Client: What is the target, and where does the binder sit on it?

Consultant: It is a glutaredoxin domain-containing protein from Atribacterota, possibly one domain of the full protein. The binder, a nanobody, is modelled against a patch of loops and neighbouring helices. All structures and binding outcomes here are computational estimates, and none has been measured.

Client: The target sequence is: MKKIMLYALSTCPFCTMAKKYFTNHQIAYESVDVDLLKEEEKEKAISEVQKISGRRAFPVIVIDDEVIVGYDELRIKEVLER

The starting nanobody is: QVQLVESGGGLVQAGDSLRLSCAASGRTFSNKTMAWFRQAPGKEREFVAAIVVRFGTTYYADSVRGRFTISKDNAKNTVNLRMNSLKSEDTAIYYCAASNLNAIYLDYEESDFDYWGQGTQVTVSS

How do they meet?

Consultant: Numbering runs sequentially along each chain, with no antibody scheme. The binder's CDR2 loop, including V52, R54 and F55, covers target P13, F14 and M17. Its CDR3, which holds every mutated position from 99 onward, hydrogen bonds backbone to backbone with target R56, F58 and Y71. Each round is compared with the template, the best design so far.

Client: How does binding fare with F55->P/L106->G?

Consultant: It is predicted to be severely impaired, with no reliable bound structure. Binder F55 lay against target P13 and F14, and L106 against target I46, R56 and F58. Shrinking both probably sacrifices too much hydrophobic contact.

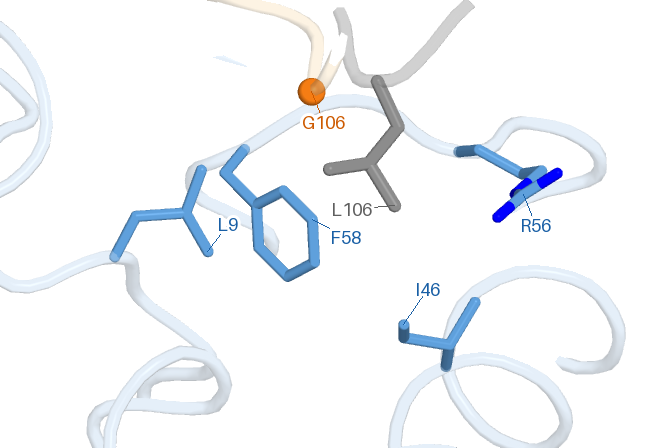
L106->G beside target I46, R56 and F58, with the old side chain gray, the new orange and target residues blue. Here and below, any dashes link polar atoms that lie close in one sampled model; only those that persist from model to model count as bonds in the text.

Client: Is binding diminished in N102->D/I104->L?

Consultant: No, it is predicted to hold. Binder D102 keeps its backbone bond to target Y71 but loses asparagine's additional one. L104 stays on target C12 and trades F14 for L9. New salt bridges to target R55 and R56 may compensate.

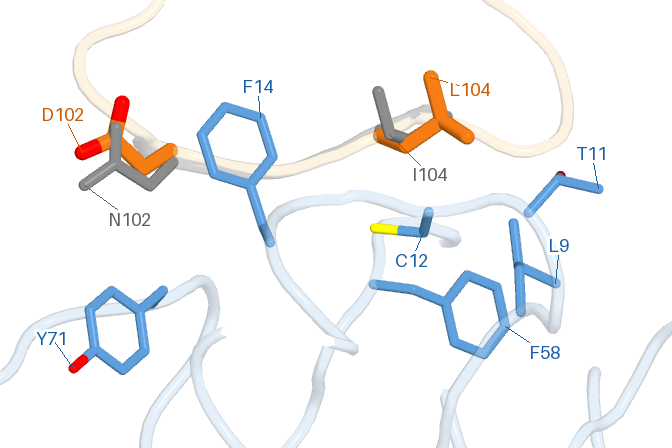
I104->L and N102->D near target L9, C12, F14 and Y71.

Client: Does binding rise after L101->Y/L106->F?

Consultant: No, the prediction stays flat. Binder Y101 adds target V69 to its R55 contact. F106 keeps target I46 and reaches K42 but leaves F58, so the rings seem merely to redistribute contact.

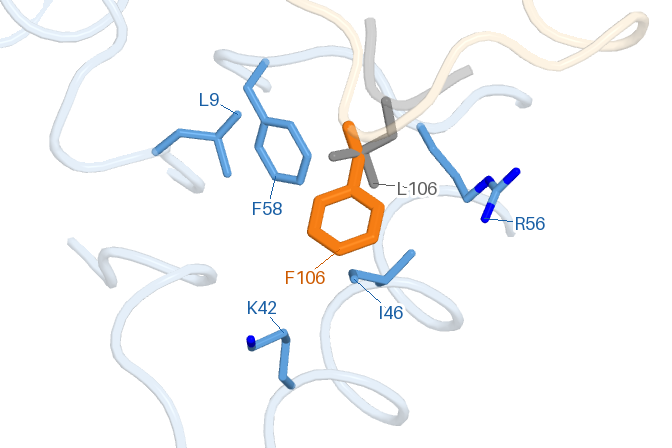
L106->F near target K42, I46, R56 and F58.

Client: True or false: R54->I/N102->F would boost affinity.

Consultant: False; predicted affinity stays level. Binder position 54 lets go of target M17, which suggests that contact matters little. F102 still meets target F14 and Y71, keeping only the backbone hydrogen bond.

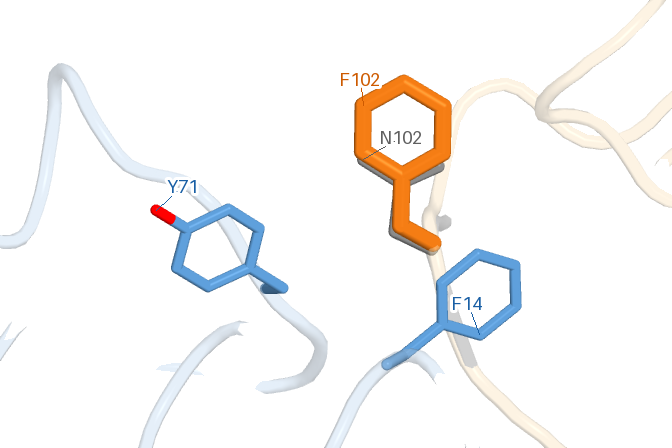
N102->F beside target F14 and Y71.

Client: Does I104->F/L106->I disrupt association?

Consultant: No, modelled association is unaffected. Binder F104 adds target P13 to C12 and F14, while I106 retains target I46 and F58. Both keep their backbone bonds, so these spots appear to accept different hydrophobic shapes.

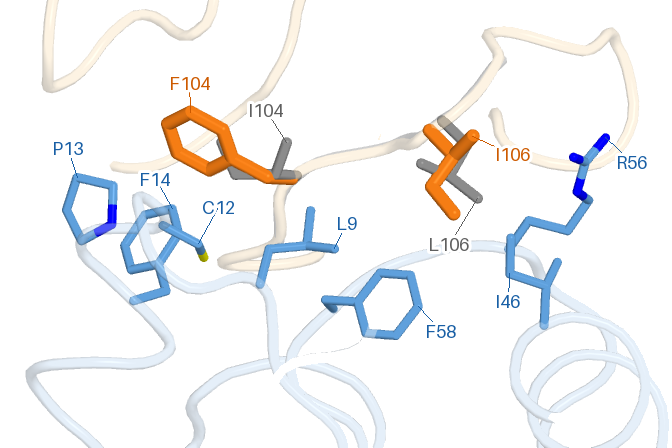
I104->F and L106->I near target C12, P13, F14, I46 and F58.

Client: What is the outcome of S99->T/I104->V?

Consultant: Predicted binding is unchanged. Binder position 99 makes no lasting contact either way. The shorter V104 loses target F14 but keeps C12 and the backbone bond to F58, which may be enough.

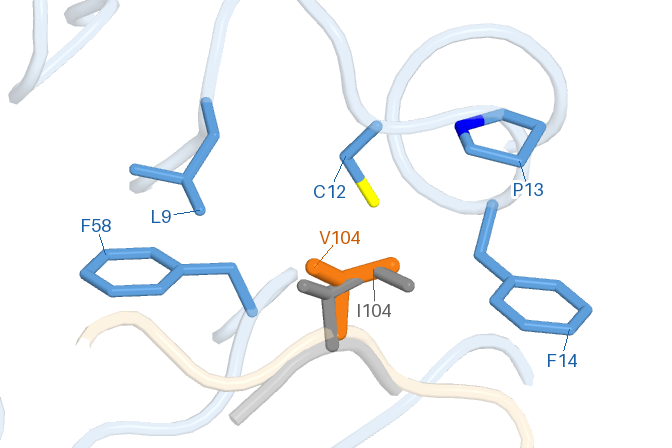
I104->V near target C12, F14 and F58.

Client: Is binding weaker with I104->Y/L106->N?

Consultant: Yes, it is predicted to be weaker. Binder Y104 touches the same residues as phenylalanine did. N106 keeps its backbone bond but abandons target I46 and F58. That uncompensated loss is a plausible cause, though tyrosine's hydroxyl could also contribute.

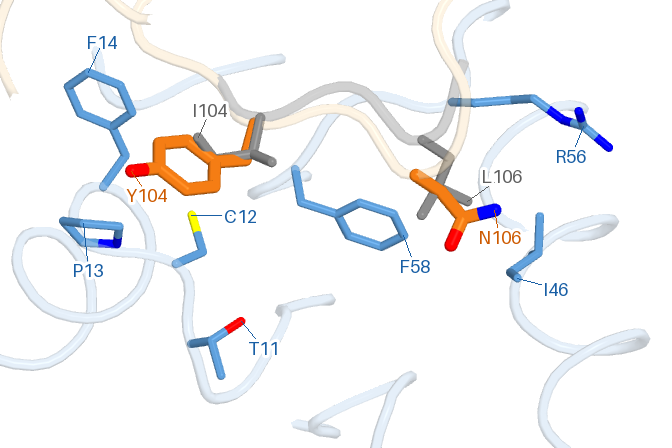
I104->Y and L106->N near target C12, P13, F14, I46 and F58.

Client: Does binding go up after Y105->T/L106->F?

Consultant: No, it is expected to stay flat. Binder position 105 remains on target A57, exchanging a hydrogen bond to R55 for one to the R56 backbone. F106 loses its backbone bond to target R56 but covers I46 and F58, apparently an even trade overall.

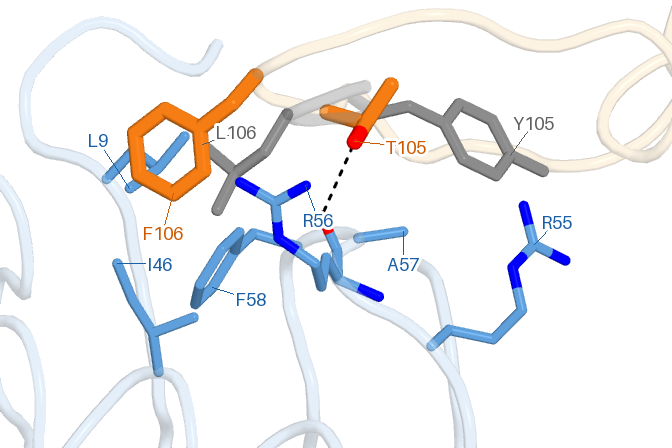
L106->F and Y105->T near target I46, R55, R56, A57 and F58.

Client: True or false: F55->L/L101->P raises affinity.

Consultant: False; computed affinity is level. Binder L55 covers target P13 and F14 as the ring did, suggesting aromaticity is optional. P101 shifts from target R55 to D72, while binder N100 picks up R55 and V69.

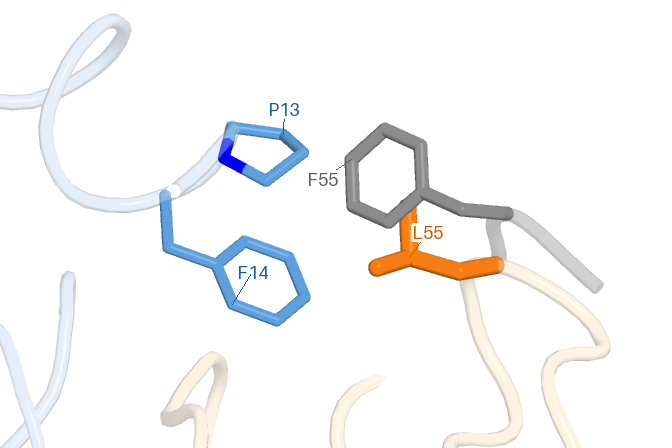
F55->L beside target P13 and F14.

Client: Does R54->V/Y105->I disturb association?

Consultant: No, the prediction is unaffected. Binder position 54 again leaves target M17. I105 cannot hydrogen bond to target R55 but still rests on A57, so that bond looks dispensable.

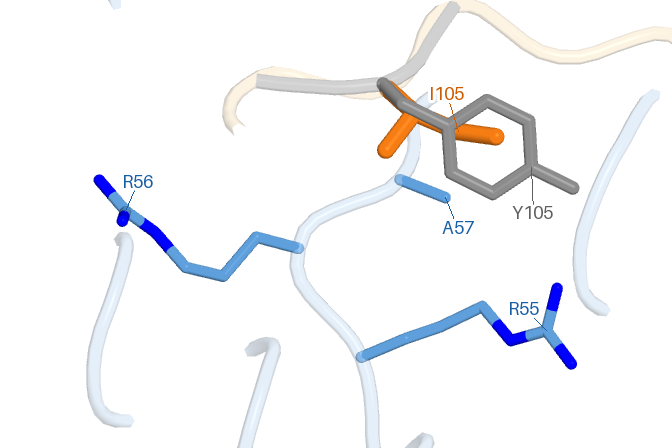
Y105->I near target R55, R56 and A57.

Client: Characterise the outcome of N102->G/E109->R.

Consultant: Predicted binding improves, and this becomes the template. Binder G102 retains only the backbone bond to target Y71, while binder N31 now meets target F14. Position 109, previously without steady contact, grazes target R55 and R56 despite their shared positive charge. These contacts do not explain the gain.

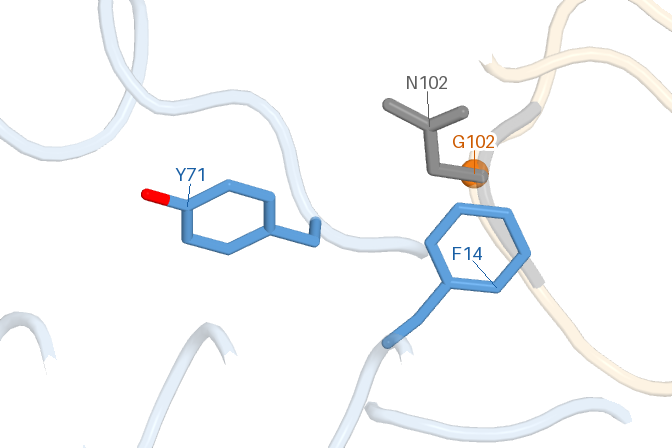
N102->G beside target F14 and Y71.

Client: Is binding diminished in Y105->R/D112->N?

Consultant: Yes, the prediction is diminished. Binder R105 still touches target A57, but N112 loses the salt bridge that aspartate makes with target R55 in this template. Removing an acid and adding a base probably suits this arginine-bearing loop poorly.

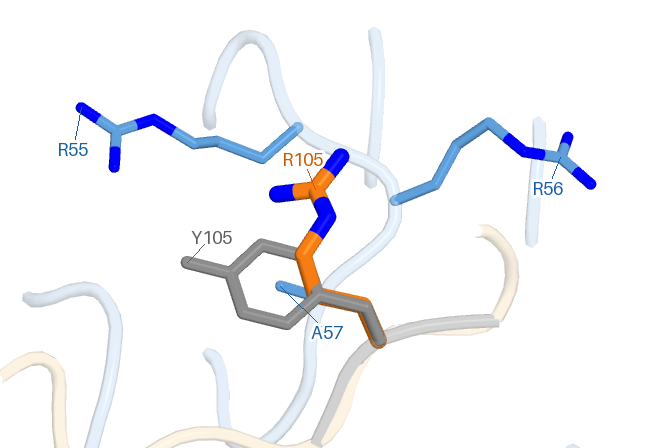
Y105->R near target R55, R56 and A57.

Client: Determine whether binding rises after G102->Y/A103->D.

Consultant: No, it is predicted to fall steeply, leaving no dependable pose. Binder A103 lightly brushed target F14, A57, F58, P59 and G70, a largely nonpolar hollow where a charge would be costly to bury. Since position 102 accepted a ring earlier, I suspect D103, though it is not isolated.

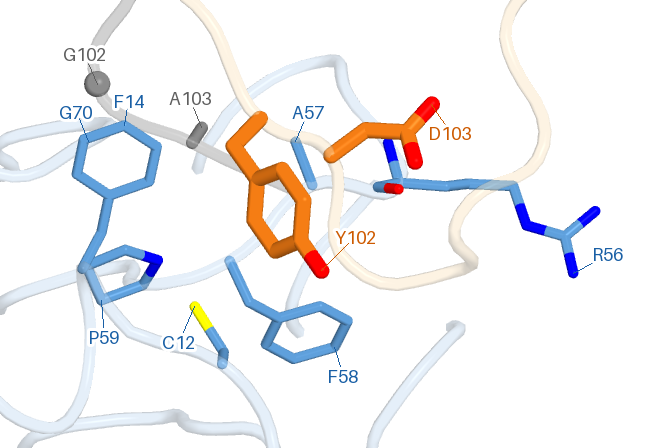
G102->Y and A103->D, laid onto the earlier design's pose, near target F14, A57, F58, P59 and G70.

Client: True or false: L101->W/L106->D would strengthen binding.

Consultant: False; predicted affinity drops sharply, and no credible complex emerges. Binder L101 lay against target R55 and V69, where tryptophan may be too bulky, and aspartate removes leucine's hydrophobic contact with target I46 and F58. Their effects cannot be separated.

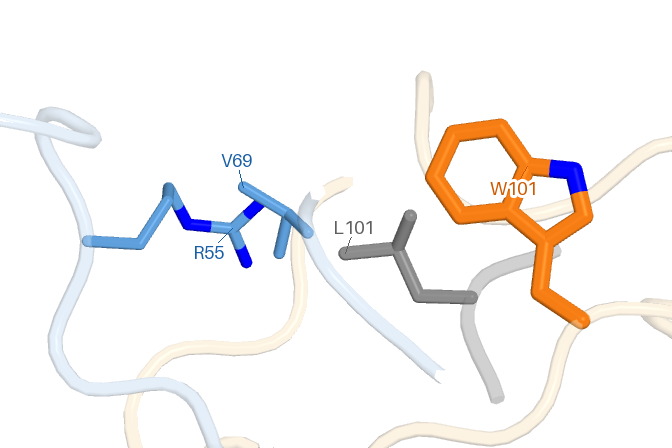
L101->W beside target R55 and V69.

Client: Does A103->V/I104->V disrupt association?

Consultant: No, modelled association is promoted, giving a new template. Binder V103 settles against target A57 and G70, while V104 keeps C12, F14 and the F58 backbone bond. Binder V52 and T57 gain target P13, although N31 and F55 leave target F14 and R54 loosens from M17. V104 was part of a neutral pair earlier, so better filling at 103 is the likelier explanation.

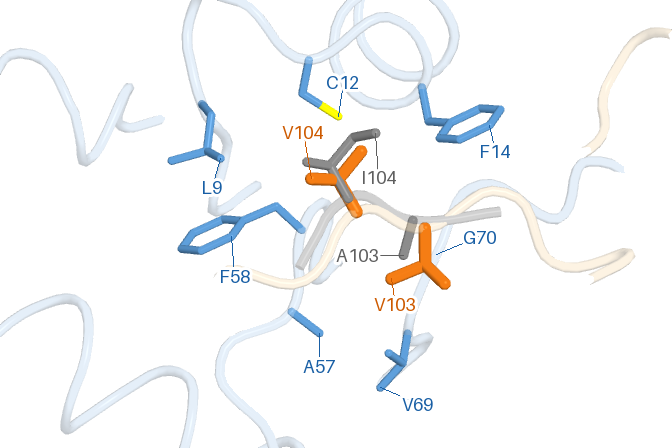
I104->V and A103->V near target C12, F14, A57, F58 and G70.

Client: How does R54->E/V104->P turn out?

Consultant: Predicted binding is badly impaired, with no trustworthy pose. Binder R54 only skimmed target M17, whereas V104 bonded to the target F58 backbone. Proline lacks an amide hydrogen and constrains the loop, so it may break that pairing, though the charge reversal could also matter.

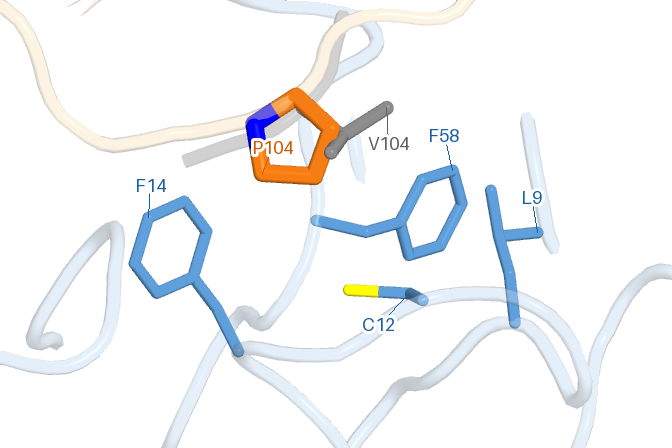
V104->P near target C12, F14 and F58.

Client: Is binding reduced in Y108->W/R109->E?

Consultant: No, it is predicted to be undiminished. Binder position 108 just brushes target R55 either way. E109 replaces a like-charge encounter with a salt bridge to target R55, yet brings no gain, perhaps because exposed ion pairs compete with water. The template keeps R109.

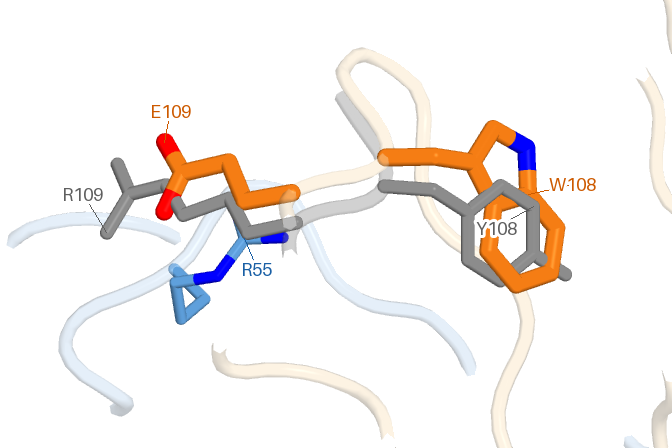
R109->E and Y108->W beside target R55.

Client: Does binding rise after G102->N/Y108->W?

Consultant: Yes, it rises in the prediction, and both mutations enter the template. Binder N102 regains contact with target F14 and Y71 and its additional hydrogen bond to the Y71 backbone, while V104 now also leans on target F58. W108 still only skims target R55. The contacts point to asparagine, but it is not tested alone.

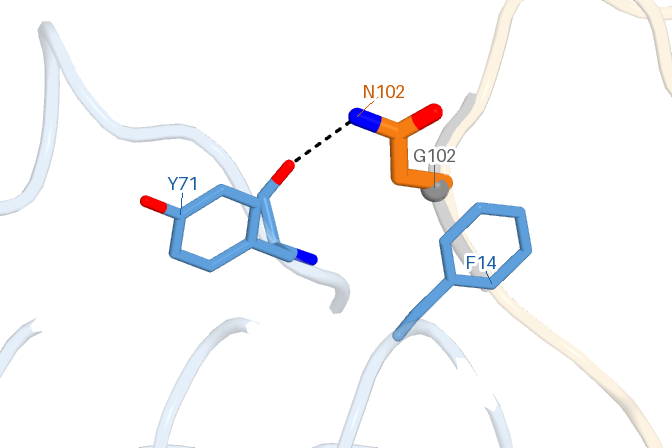
G102->N beside target F14 and Y71.

Client: True or false: F55->W/L106->D would boost affinity.

Consultant: False; expected affinity stays level, so the template stands. Binder W55 adds target F14 to P13 and M17. D106 loses target I46 and F58 but keeps its backbone bond and forms a salt bridge with R56. These gains may offset the loss, and the earlier collapse evidently does not rule out aspartate in every background.

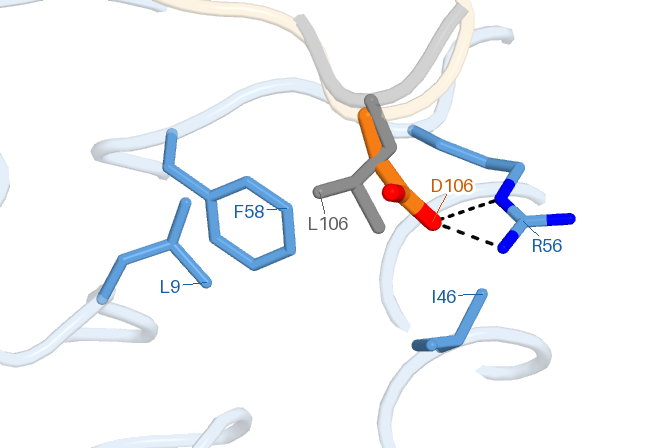
L106->D near target I46, R56 and F58.

Client: Which design is best overall?

Consultant: The one carrying A103->V/I104->V/Y108->W/E109->R, with N102 restored. It is predicted to bind far better than the start, through a confidently modelled interface.

Its sequence is: QVQLVESGGGLVQAGDSLRLSCAASGRTFSNKTMAWFRQAPGKEREFVAAIVVRFGTTYYADSVRGRFTISKDNAKNTVNLRMNSLKSEDTAIYYCAASNLNVVYLDWRESDFDYWGQGTQVTVSS

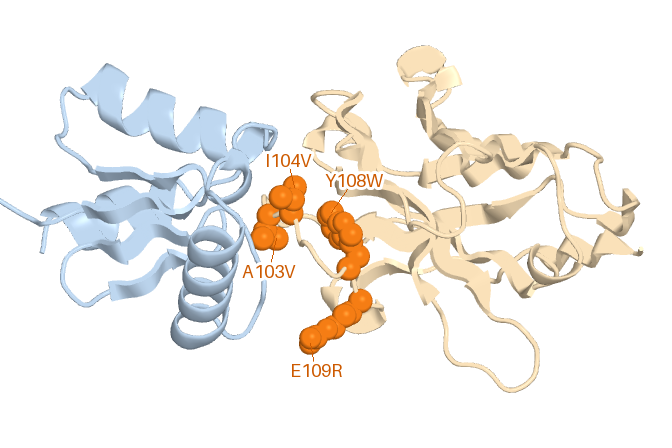
The whole final complex, with the target pale blue, the binder pale orange and side chains that differ from the start as orange spheres.

Client: What does this target want from a binder?

Consultant: The predictions favor a CDR3 whose positions 102, 104 and 106 pair with the backbones of target Y71, F58 and R56. Position 102 is tolerant, with asparagine offering an extra hydrogen bond. They favor a small hydrophobe such as valine at 103, against target A57 and G70, and a hydrophobe at 104, over target C12 and F14. Leucine, isoleucine or phenylalanine suits 106, beside target I46, while aspartate there depends on context.

Around that core, they favor a hydrophobic side chain at binder 55, over target P13, and keeping the acidic D107 and D112 near target R55, although another acid at 109 shows no benefit. The likely things to avoid, all inferred from paired mutations, are charge at 103, proline at 104, glycine or asparagine at 106, and making the binder more positive at 105 and 112.